Mutating an antibody Fv against a nucleotidyl transferase domain

The target is the polymerase nucleotidyl transferase domain-containing protein from Candidatus Uhrbacteria.

Target sequence: MTINEIRNRTKPVFAVNNVTFAGVFGSVARGEGTPSSDIDLLVALRGRRSLLDLIRLQRELEEVLQHRVDLIPIDSLHPRVKPQAMAELCDIYGQRPAL

Starting heavy (HC) and light (LC) chains, each numbered sequentially: VH: EVQLVQSGAEVKKPGASVKVSCKASGYTFTSYFMYWVRQAPGQGLEWIGEILPEYGLSNFNEKFKSRATLTVDTSTSTAYLELSSLRSEDTAVYYCARGLQFDYWGQGTLVTVSS VL: DIQMTQSPSSLSASVGDRVTITCKASQNNFYYSAWFQQKPGKAPKGLIRSGSTLFSGVPSRFSGSGSGTDFTLTISSLQPEDFATYYCQQRGNSSTTFGQGTKVEIK

A model of the two together, with the target as the first chain:
């Protein structure tokens, strides 16, 4: 699945869930994805969200993409992973937040 | 084939509790939200709450939050709604429905609350 | 909490008529809107999900449309099996609300 296909399919879901930014990272962003690859998404959300709300959003994204999604809030990104994730990040929705 | 099979009709007195079951088959039970909806005689559909079976996390319509409990048994792929402190206006058909899209519904369970 | 107003509450129509049912919601969430059909004594059945996508097996005479807080169900040519009650639904971030229903009766 291409980045453009991901962008098009996910846009309606982000729009209604107060997502202010989303980007693809990981193997799909590097062009190394396979048909079975998870789609790694980095998101920024307006306001506070419960764990249930985040899981619901993840399941909604999985439904429109027909792939497993690893949904990570940008402020929860592990420090060890953050440099590579940010370097390879492909913006698909909204405006990338300032560091 | 996806199926949701609910427990049989119940007759209760005011102040009692009822527990309705919804046994799922034909899909991975933990992969989908389960919703509970009711319909009073001659009335429309009213959402009660949702549960995510994988984690047992639930959320409720504020109207029911103090009296409703949603649980699951993942070993039997069964969801449960318990409603306490029953009143006559709780007389309704209670439905379970699968997933964010409500794509499959149980057959409904009539709960009658009368003196 | 989502407030929803469905109109009309009932209508009479003939086979072959074009029927339109409208819902207005308090939130702009078209992609999380849906339509359900219910016949007496039966569980609801999904018609339209995600605003305009047909559920599997639903005839193409059914369509969903809308923008902002308004959304509609259209039956382009009413058939005898379409006499039922129709409910709109919208799922919000932490809630789900159904419209009051529209009973479609044969004229």
């Amino acid at each position: 699945m291409t980045i453009n296909e991901i962008r098009n399919r996910t846009k309606p879901v982000f729009a209604v869930n107060n997502v202010t930014f989303a980007g693809v990272f990981g193997s799909v962003a590097r062009g190394e994805g396979t048909p079975s690859s998870d789609i790694d998404l980095l998101v920024a959300l307006r306001g506070r969200r419960s764990l249930l709300d985040l899981i619901r959003l993840q399941r909604e994204l999985e439904e429109v993409l027909q792939h497993r999604v690893d949904l990570i809030p940008i402020d929860s990104l592990h420090p060890r992973v953050k440099p590579q994730a940010m370097a390879e990040l492909c913006d698909i929705y909204g405006q990338r937040p300032a560091l | 084939e996806v199926q949701l099979v609910q427990s049989g009709a119940e007759v209760k007195k005011p102040g009692a509790s009822v527990k309705v079951s919804c046994k799922a088959s034909g899909y991975t039970f933990t992969s989908y939200f389960m919703y509970w909806v009711r319909q009073a005689p001659g009335q429309g559909l009213e959402w009660i709450g949702e549960i995510l079976p994988e984690y047992g996390l639930s959320n409720f319509n504020e109207k029911f939050k103090s009296r409703a409990t949603l649980t699951v048994d993942t070993s039997t792929s069964t969801a449960y709604l318990e409603l306490s402190s029953l009143r006559s206006e709780d007389t309704a058909v209670y439905y379970c429905a699968r997933g964010l899209q409500f794509d499959y519904w149980g057959q409904g369970t009539l709960v009658t609350v009368s003196s | 909490d989502i407030q929803m107003t469905q109109s009309p509450s009932s209508l009479s129509a003939s086979v072959g008529d074009r029927v339109t049912i409208t819902c207005k919601a308090s939130q702009n969430n078209f992609y999380y809107s849906a339509w359900f059909q219910q016949k007496p004594g039966k569980a609801p059945k999904g018609l339209i999900r995600s605003g305009s996508t047909l559920f599997s097996g639903v005839p193409s005479r059914f369509s969903g449309s809308g923008s902002g807080t308004d959304f509609t169900l259209t039956i382009s040519s009413l058939q005898p099996e379409d006499f039922a009650t129709y409910y709109c639904q919208q799922r919000g971030n932490s809630s789900t609300t159904f419209g009051q229903g529209t009973k479609v009766e044969i004229k």

Every structure and effect here comes from comparing computed models, and none has been measured.

1. Problem: Consider HC T30G, HC Y55L, HC L57F and LC R91V together. Do they raise, lower or preserve predicted binding? Solution: They lower it sharply. In the starting design, HC T30 grazes target R59, HC Y55 and L57 cover target L51, L52 and I55, and LC R91 forms a salt bridge with target E60. The candidate has no reliable pose, and no single mutation can be blamed. The starting design remains the running best.

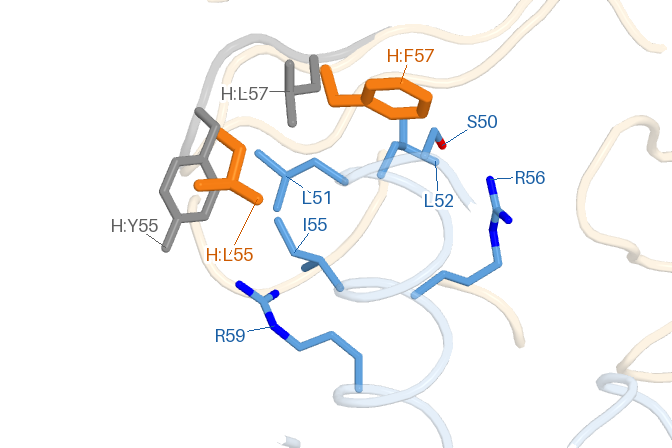
HC L57F and Y55L near target L51, L52 and I55, with old side chains gray, new ones orange and target residues blue. Each close-up shows one of several predicted models, with close polar atoms joined by dashes; the text goes by what most predictions agree on, which may be fewer bonds.

2. Problem: Is the LC R91Q variant, altered in CDR-L3, predicted to bind worse than the running best? Solution: Yes, far worse. The arginine pairs with target E60, despite lying near the like charge of target R56. With shorter, neutral glutamine, the model cannot place the binder convincingly, which suggests that arginine's reach or charge matters here.

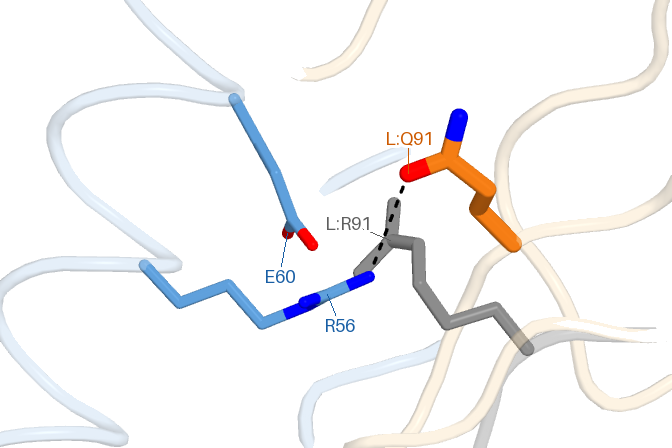
LC R91Q beside target R56 and E60.

3. Problem: Does LC S94H, in CDR-L3, weaken predicted binding? Solution: No, binding looks unaffected. Serine hydrogen-bonds to target D53, whereas histidine hydrogen-bonds to and rests against target R56. At target E60, LC Y31 gains contacts while LC Y32 loses its packing and LC R91 its salt bridge, so that bridge alone may not explain the arginine's value. The running best keeps serine.

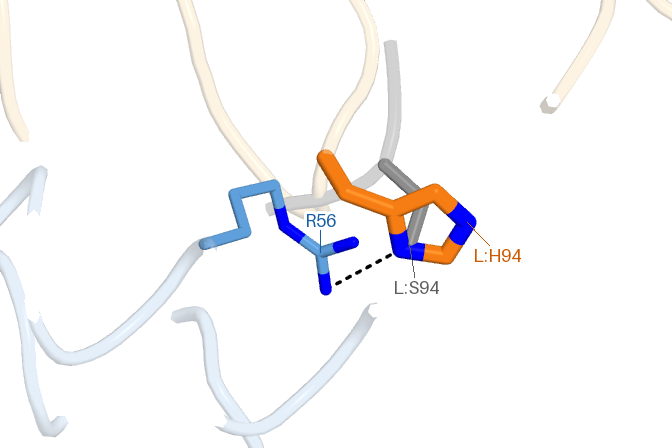
LC S94H beside target R56.

4. Problem: Could you check whether HC Y55W, HC Q101K, LC Y32H and LC N93H give the target a stronger partner than the running best? Solution: No, a much weaker one is predicted. Beforehand, HC Y55 meets target I55, HC Q101 meets target E63, LC Y32 meets target V16 and E60, and LC N93 is peripheral. Afterwards there is no trustworthy pose to show which change hurts.

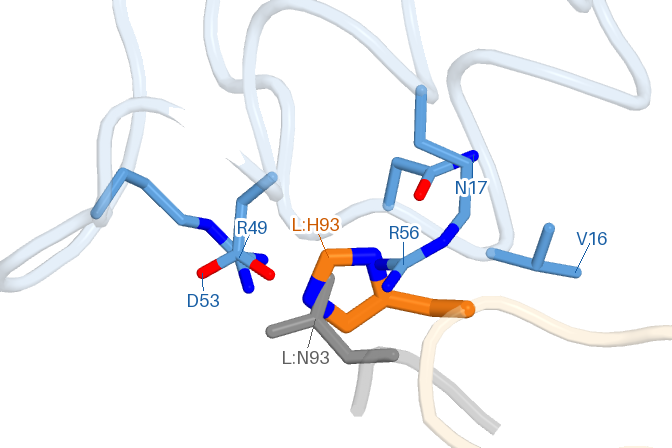
LC N93H with target V16, N17, R49, D53 and R56.

5. Problem: Consider HC Y32F, in CDR-H1. Does it raise, lower or preserve predicted binding? Solution: It raises it. The mutation removes only a hydroxyl, and both rings just brush target R59, so the contacts do not explain the gain. This candidate becomes the running best.

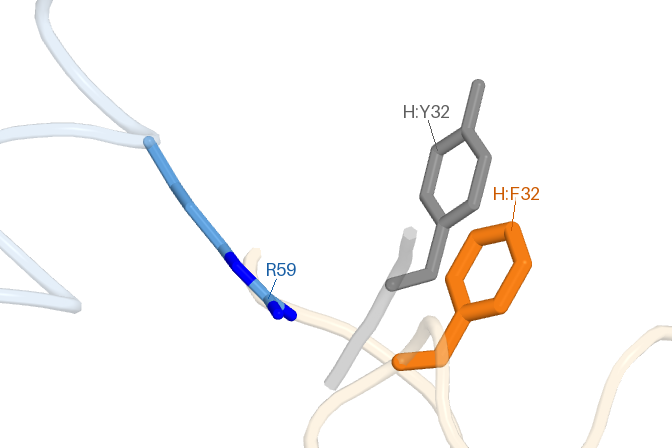
HC Y32F near target R59.

6. Problem: Is the LC Y31S variant, altered in CDR-L1, expected to bind worse than the running best? Solution: No, it is about equivalent. Tyrosine lies against target P12 and V64, while serine only skims P12. The ring's hydrophobic contacts appear dispensable, but the running best stays as it is.

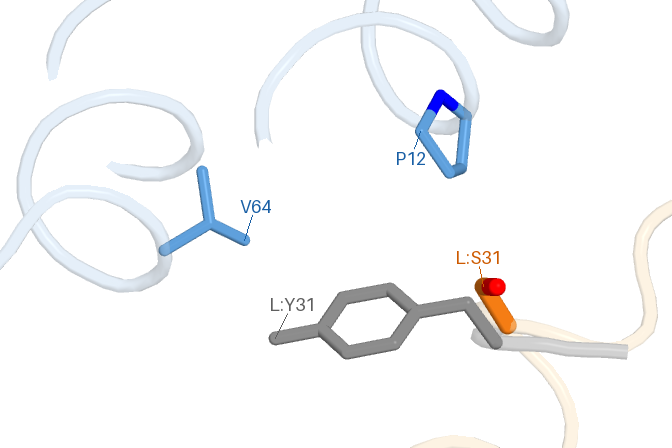
LC Y31S with target P12 and V64.

7. Problem: Does HC L57M, in CDR-H2, weaken predicted binding? Solution: Yes, it does. Both side chains sit against target L51 and L52, so the contacts offer no clear reason. Perhaps branched leucine fits this hydrophobic patch more snugly than flexible methionine. Leucine stays.

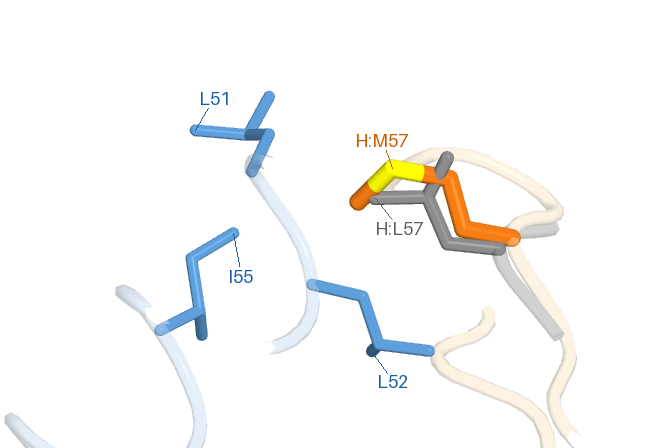
HC L57M with target L51, L52 and I55.

8. Problem: Could you check whether HC F33Q, HC N59D, LC N93Y and LC S94D make a stronger partner than the running best? Solution: No, the model predicts a far weaker one, with no dependable pose. HC F33 and N59 normally touch target L52, LC N93 lies at the rim, and LC S94 hydrogen-bonds to target D53 and R56. Losing a ring or putting an acid near target D53 could each hurt, but this candidate cannot separate them.

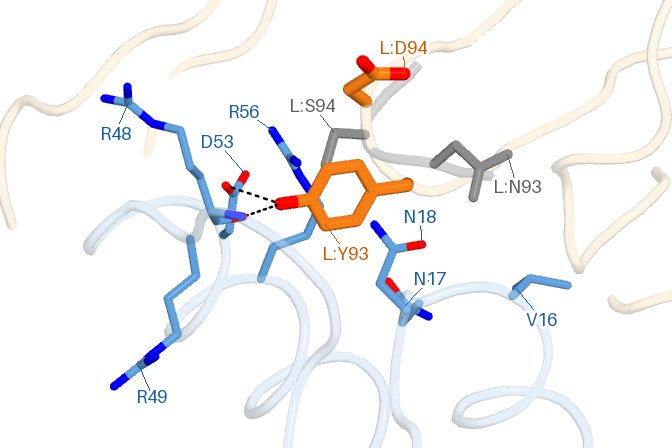
LC N93Y and S94D with target residues including V16, N18, D53 and R56.

9. Problem: Consider HC S31E, HC L52F, HC Q101R and LC Y31S together. Do they raise, lower or preserve predicted binding? Solution: They raise it. HC E31 keeps the backbone hydrogen bond to target R59, and HC F52 extends leucine's contact with target I55 to R59. In CDR-H3, HC R101 replaces a hydrogen bond to target E63 with a salt bridge. LC S31 lies against target V13 and V16 instead of P12 and V64. Elsewhere, HC F33, HC Y55 and LC S50 gain contacts, while HC E54 loses its salt bridge to target R59 and LC Y32 disengages. Better charge pairing and packing plausibly help, but the credit belongs to the group, and all four enter the running best.

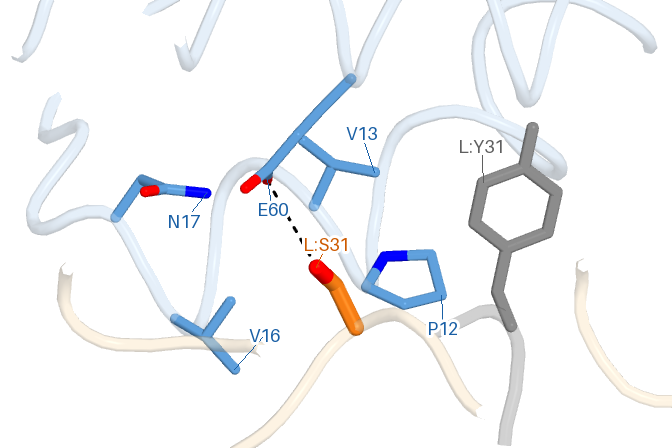
LC Y31S with target P12, V13, V16, N17 and E60.

10. Problem: Is the HC E31K variant, altered in CDR-H1, predicted to bind worse than the running best? Solution: Yes, it is worse. The backbone hydrogen bond to target R59 disappears, leaving only a glancing contact. Lysine probably suffers from bringing a positive charge toward that arginine, and glutamate stays.

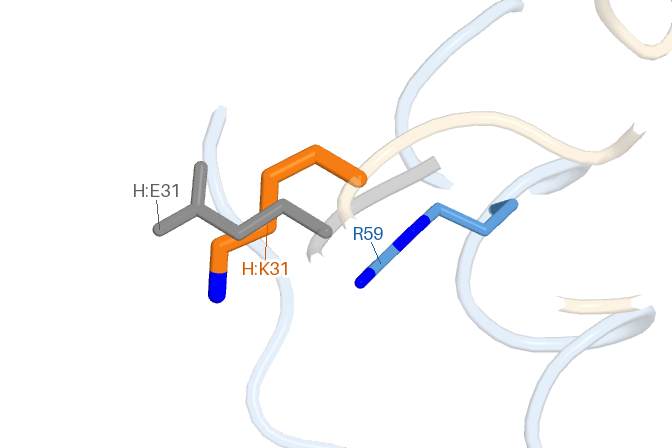
HC E31K beside target R59.

11. Problem: Does HC Y55F, in CDR-H2, weaken predicted binding? Solution: No, it looks unchanged. Either ring covers target L51 and I55, so the hydroxyl seems to add little on this nonpolar surface. The running best retains tyrosine.

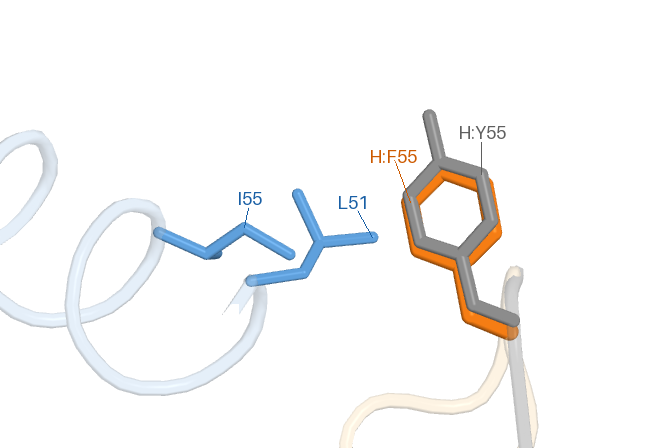
HC Y55F with target L51 and I55.

12. Problem: Could you check whether HC F33V, in CDR-H1, gives the target a stronger partner than the running best? Solution: No, a far weaker one is expected. Phenylalanine spans target L52, I55 and R56, and with valine no credible pose emerges. Valine is hydrophobic too, so the ring's size and flat face are probably what count.

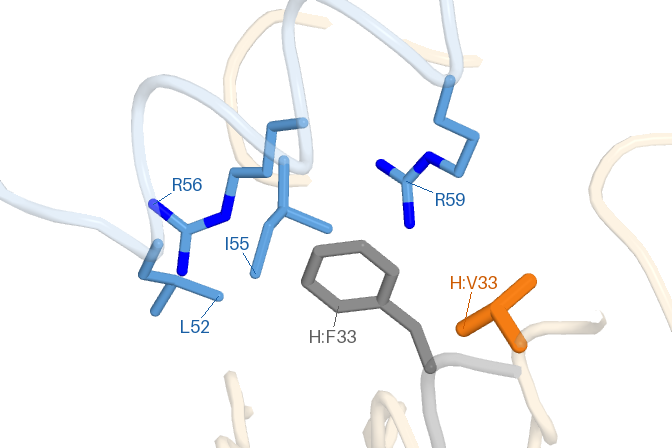
HC F33V with target L52, I55, R56 and R59.

13. Problem: Consider HC L57D, HC R101S, LC Y32W and LC R49Y together. Do they raise, lower or preserve predicted binding? Solution: They lower it greatly. HC R101 and the framework residue LC R49 both form salt bridges with target E63, which their replacements hardly reach. HC D57 loses target L51 and sets a charge against target L52. LC W32 does meet target E60, where tyrosine has no steady contact. The lost bridges and misplaced charge are likely causes, though none is isolated. The running best stands.

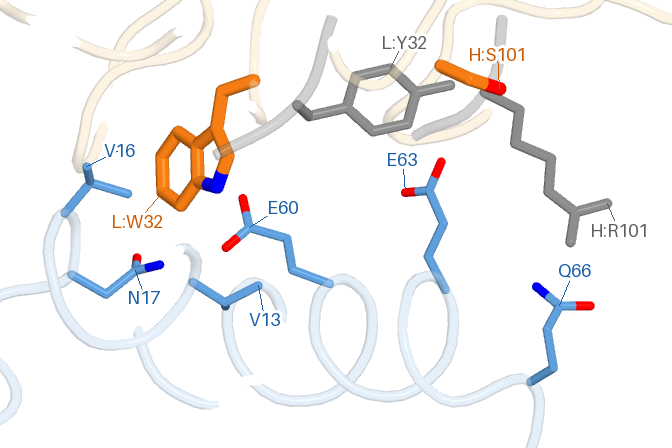
LC Y32W and HC R101S with target residues including E60, E63 and Q66.

14. Problem: Is the LC S31F variant expected to bind worse than the running best? Solution: No, it is roughly equivalent. Phenylalanine keeps serine's contacts with target V13 and V16 and adds P12, E60 and V64. As with tyrosine earlier, the extra surface brings no evident benefit, so serine stays.

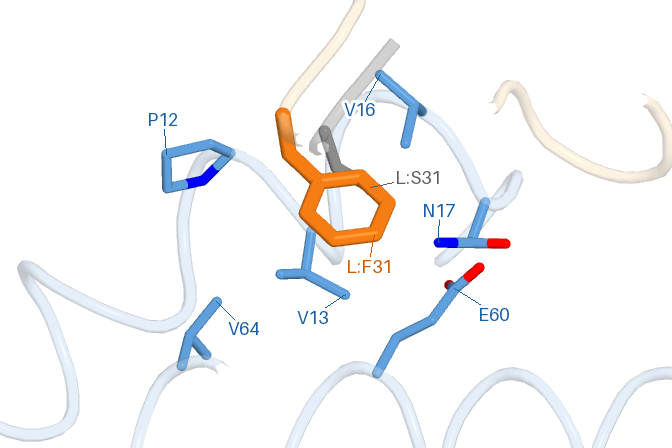
LC S31F with target P12, V13, V16, E60 and V64.

15. Problem: Does HC F52D, in CDR-H2, weaken predicted binding? Solution: Yes, severely. The ring rests on target I55 and R59, and aspartate leaves the binder without a convincing pose. An acid might seem to suit an arginine, but both leucine and phenylalanine cover target I55, suggesting that hydrophobic contact matters more here. Phenylalanine stays.

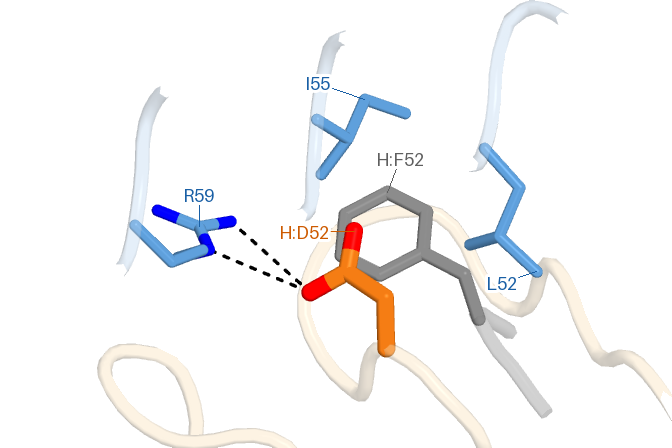
HC F52D with target L52, I55 and R59.

16. Problem: Could you check whether HC E31F makes a stronger partner than the running best? Solution: No, a weaker one is predicted. The backbone hydrogen bond to target R59 survives, so it cannot account for the difference. Since lysine also fares worse, glutamate's negative charge may help near that arginine, even without a modelled salt bridge.

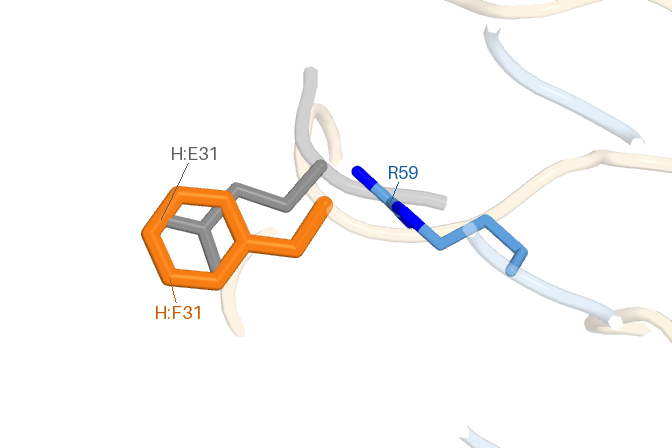
HC E31F beside target R59.

17. Problem: Consider LC T96I, in CDR-L3. Does it raise, lower or preserve predicted binding? Solution: It raises it. Neither side chain makes lasting contact with the target, although LC S50 now packs against target E63. The effect is presumably indirect, perhaps through firmer packing within the antibody. Isoleucine joins the running best.

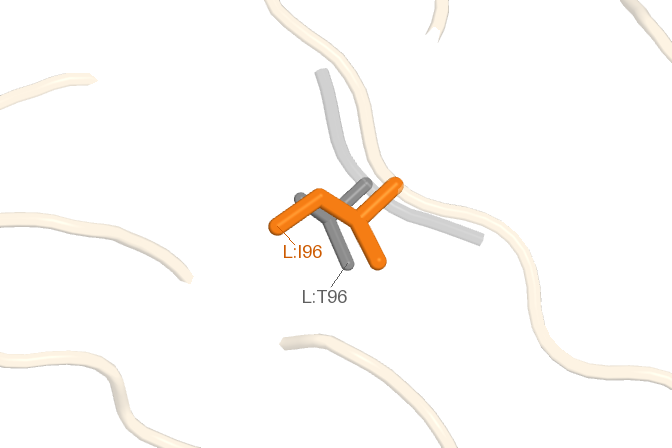
LC T96I, with no target residue near enough to show.

18. Problem: Is the variant with HC Y55L, LC S31F, LC R91F and LC G92S predicted to bind worse than the running best? Solution: Yes, much worse. HC L55 keeps target L51 but loses I55. LC F31 touches target P12, giving up serine's contact with V13 and hydrogen bond to E60. LC F91 lies against target R56 instead of E60, LC S92 loses a faint contact with target V16, and LC S50 stops packing against target E63. The earlier glutamine result makes losing LC R91 a suspect, without proving it responsible.

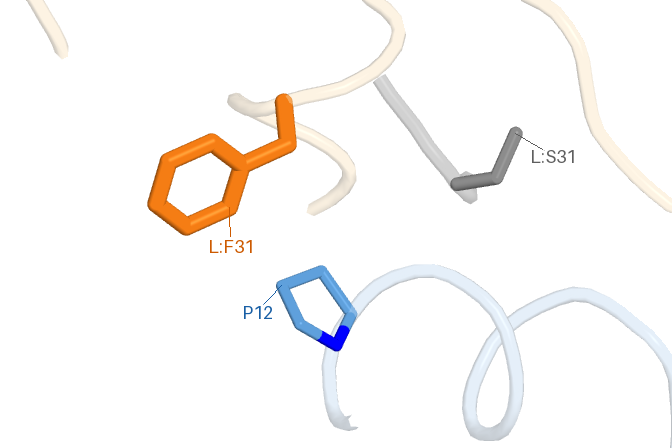
LC S31F near target P12.

The best design overall is candidate 17, carrying HC S31E, Y32F, L52F and Q101R with LC Y31S and T96I. Its interface is modelled with confidence, and its predicted binding is far better than the starting design's.

Final sequence: VH: EVQLVQSGAEVKKPGASVKVSCKASGYTFTEFFMYWVRQAPGQGLEWIGEIFPEYGLSNFNEKFKSRATLTVDTSTSTAYLELSSLRSEDTAVYYCARGLRFDYWGQGTLVTVSS VL: DIQMTQSPSSLSASVGDRVTITCKASQNNFSYSAWFQQKPGKAPKGLIRSGSTLFSGVPSRFSGSGSGTDFTLTISSLQPEDFATYYCQQRGNSSITFGQGTKVEIK

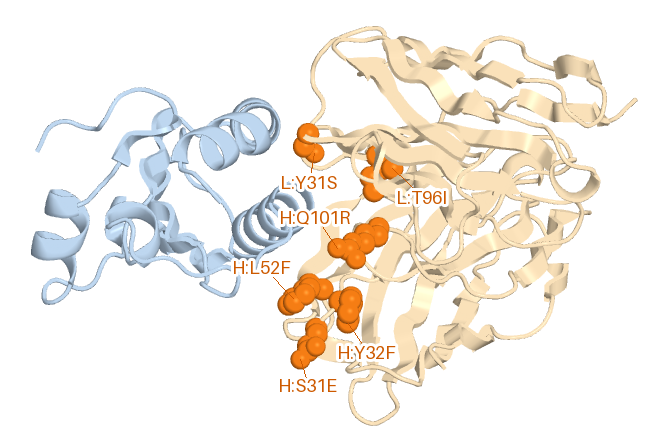
The final complex, with the target pale blue, the binder pale orange and side chains that differ from the start as orange spheres.

What does this target want from a binder? The predictions favor hydrophobic cover over its helical L51, L52 and I55: phenylalanine at HC 33, a sizeable nonpolar side chain at HC 52, tyrosine or phenylalanine at HC 55, and leucine at HC 57.

Beside that patch, they favor complementary charges. HC E50 pairs with target R56, HC E31 sits by target R59, and LC R91 lies against target E60, as does HC L100. HC R101 and LC R49 both pair with target E63, though neither is tested alone. LC 31 accepts serine or a ring, and LC 94 serine or histidine. HC F32 and LC I96 help with little or no direct contact.

The predictions argue against shrinking HC F33, making HC 52 acidic, replacing LC R91, using methionine at HC 57, or putting lysine or phenylalanine at HC 31. They also give no reason to add bulk merely to touch more of the target.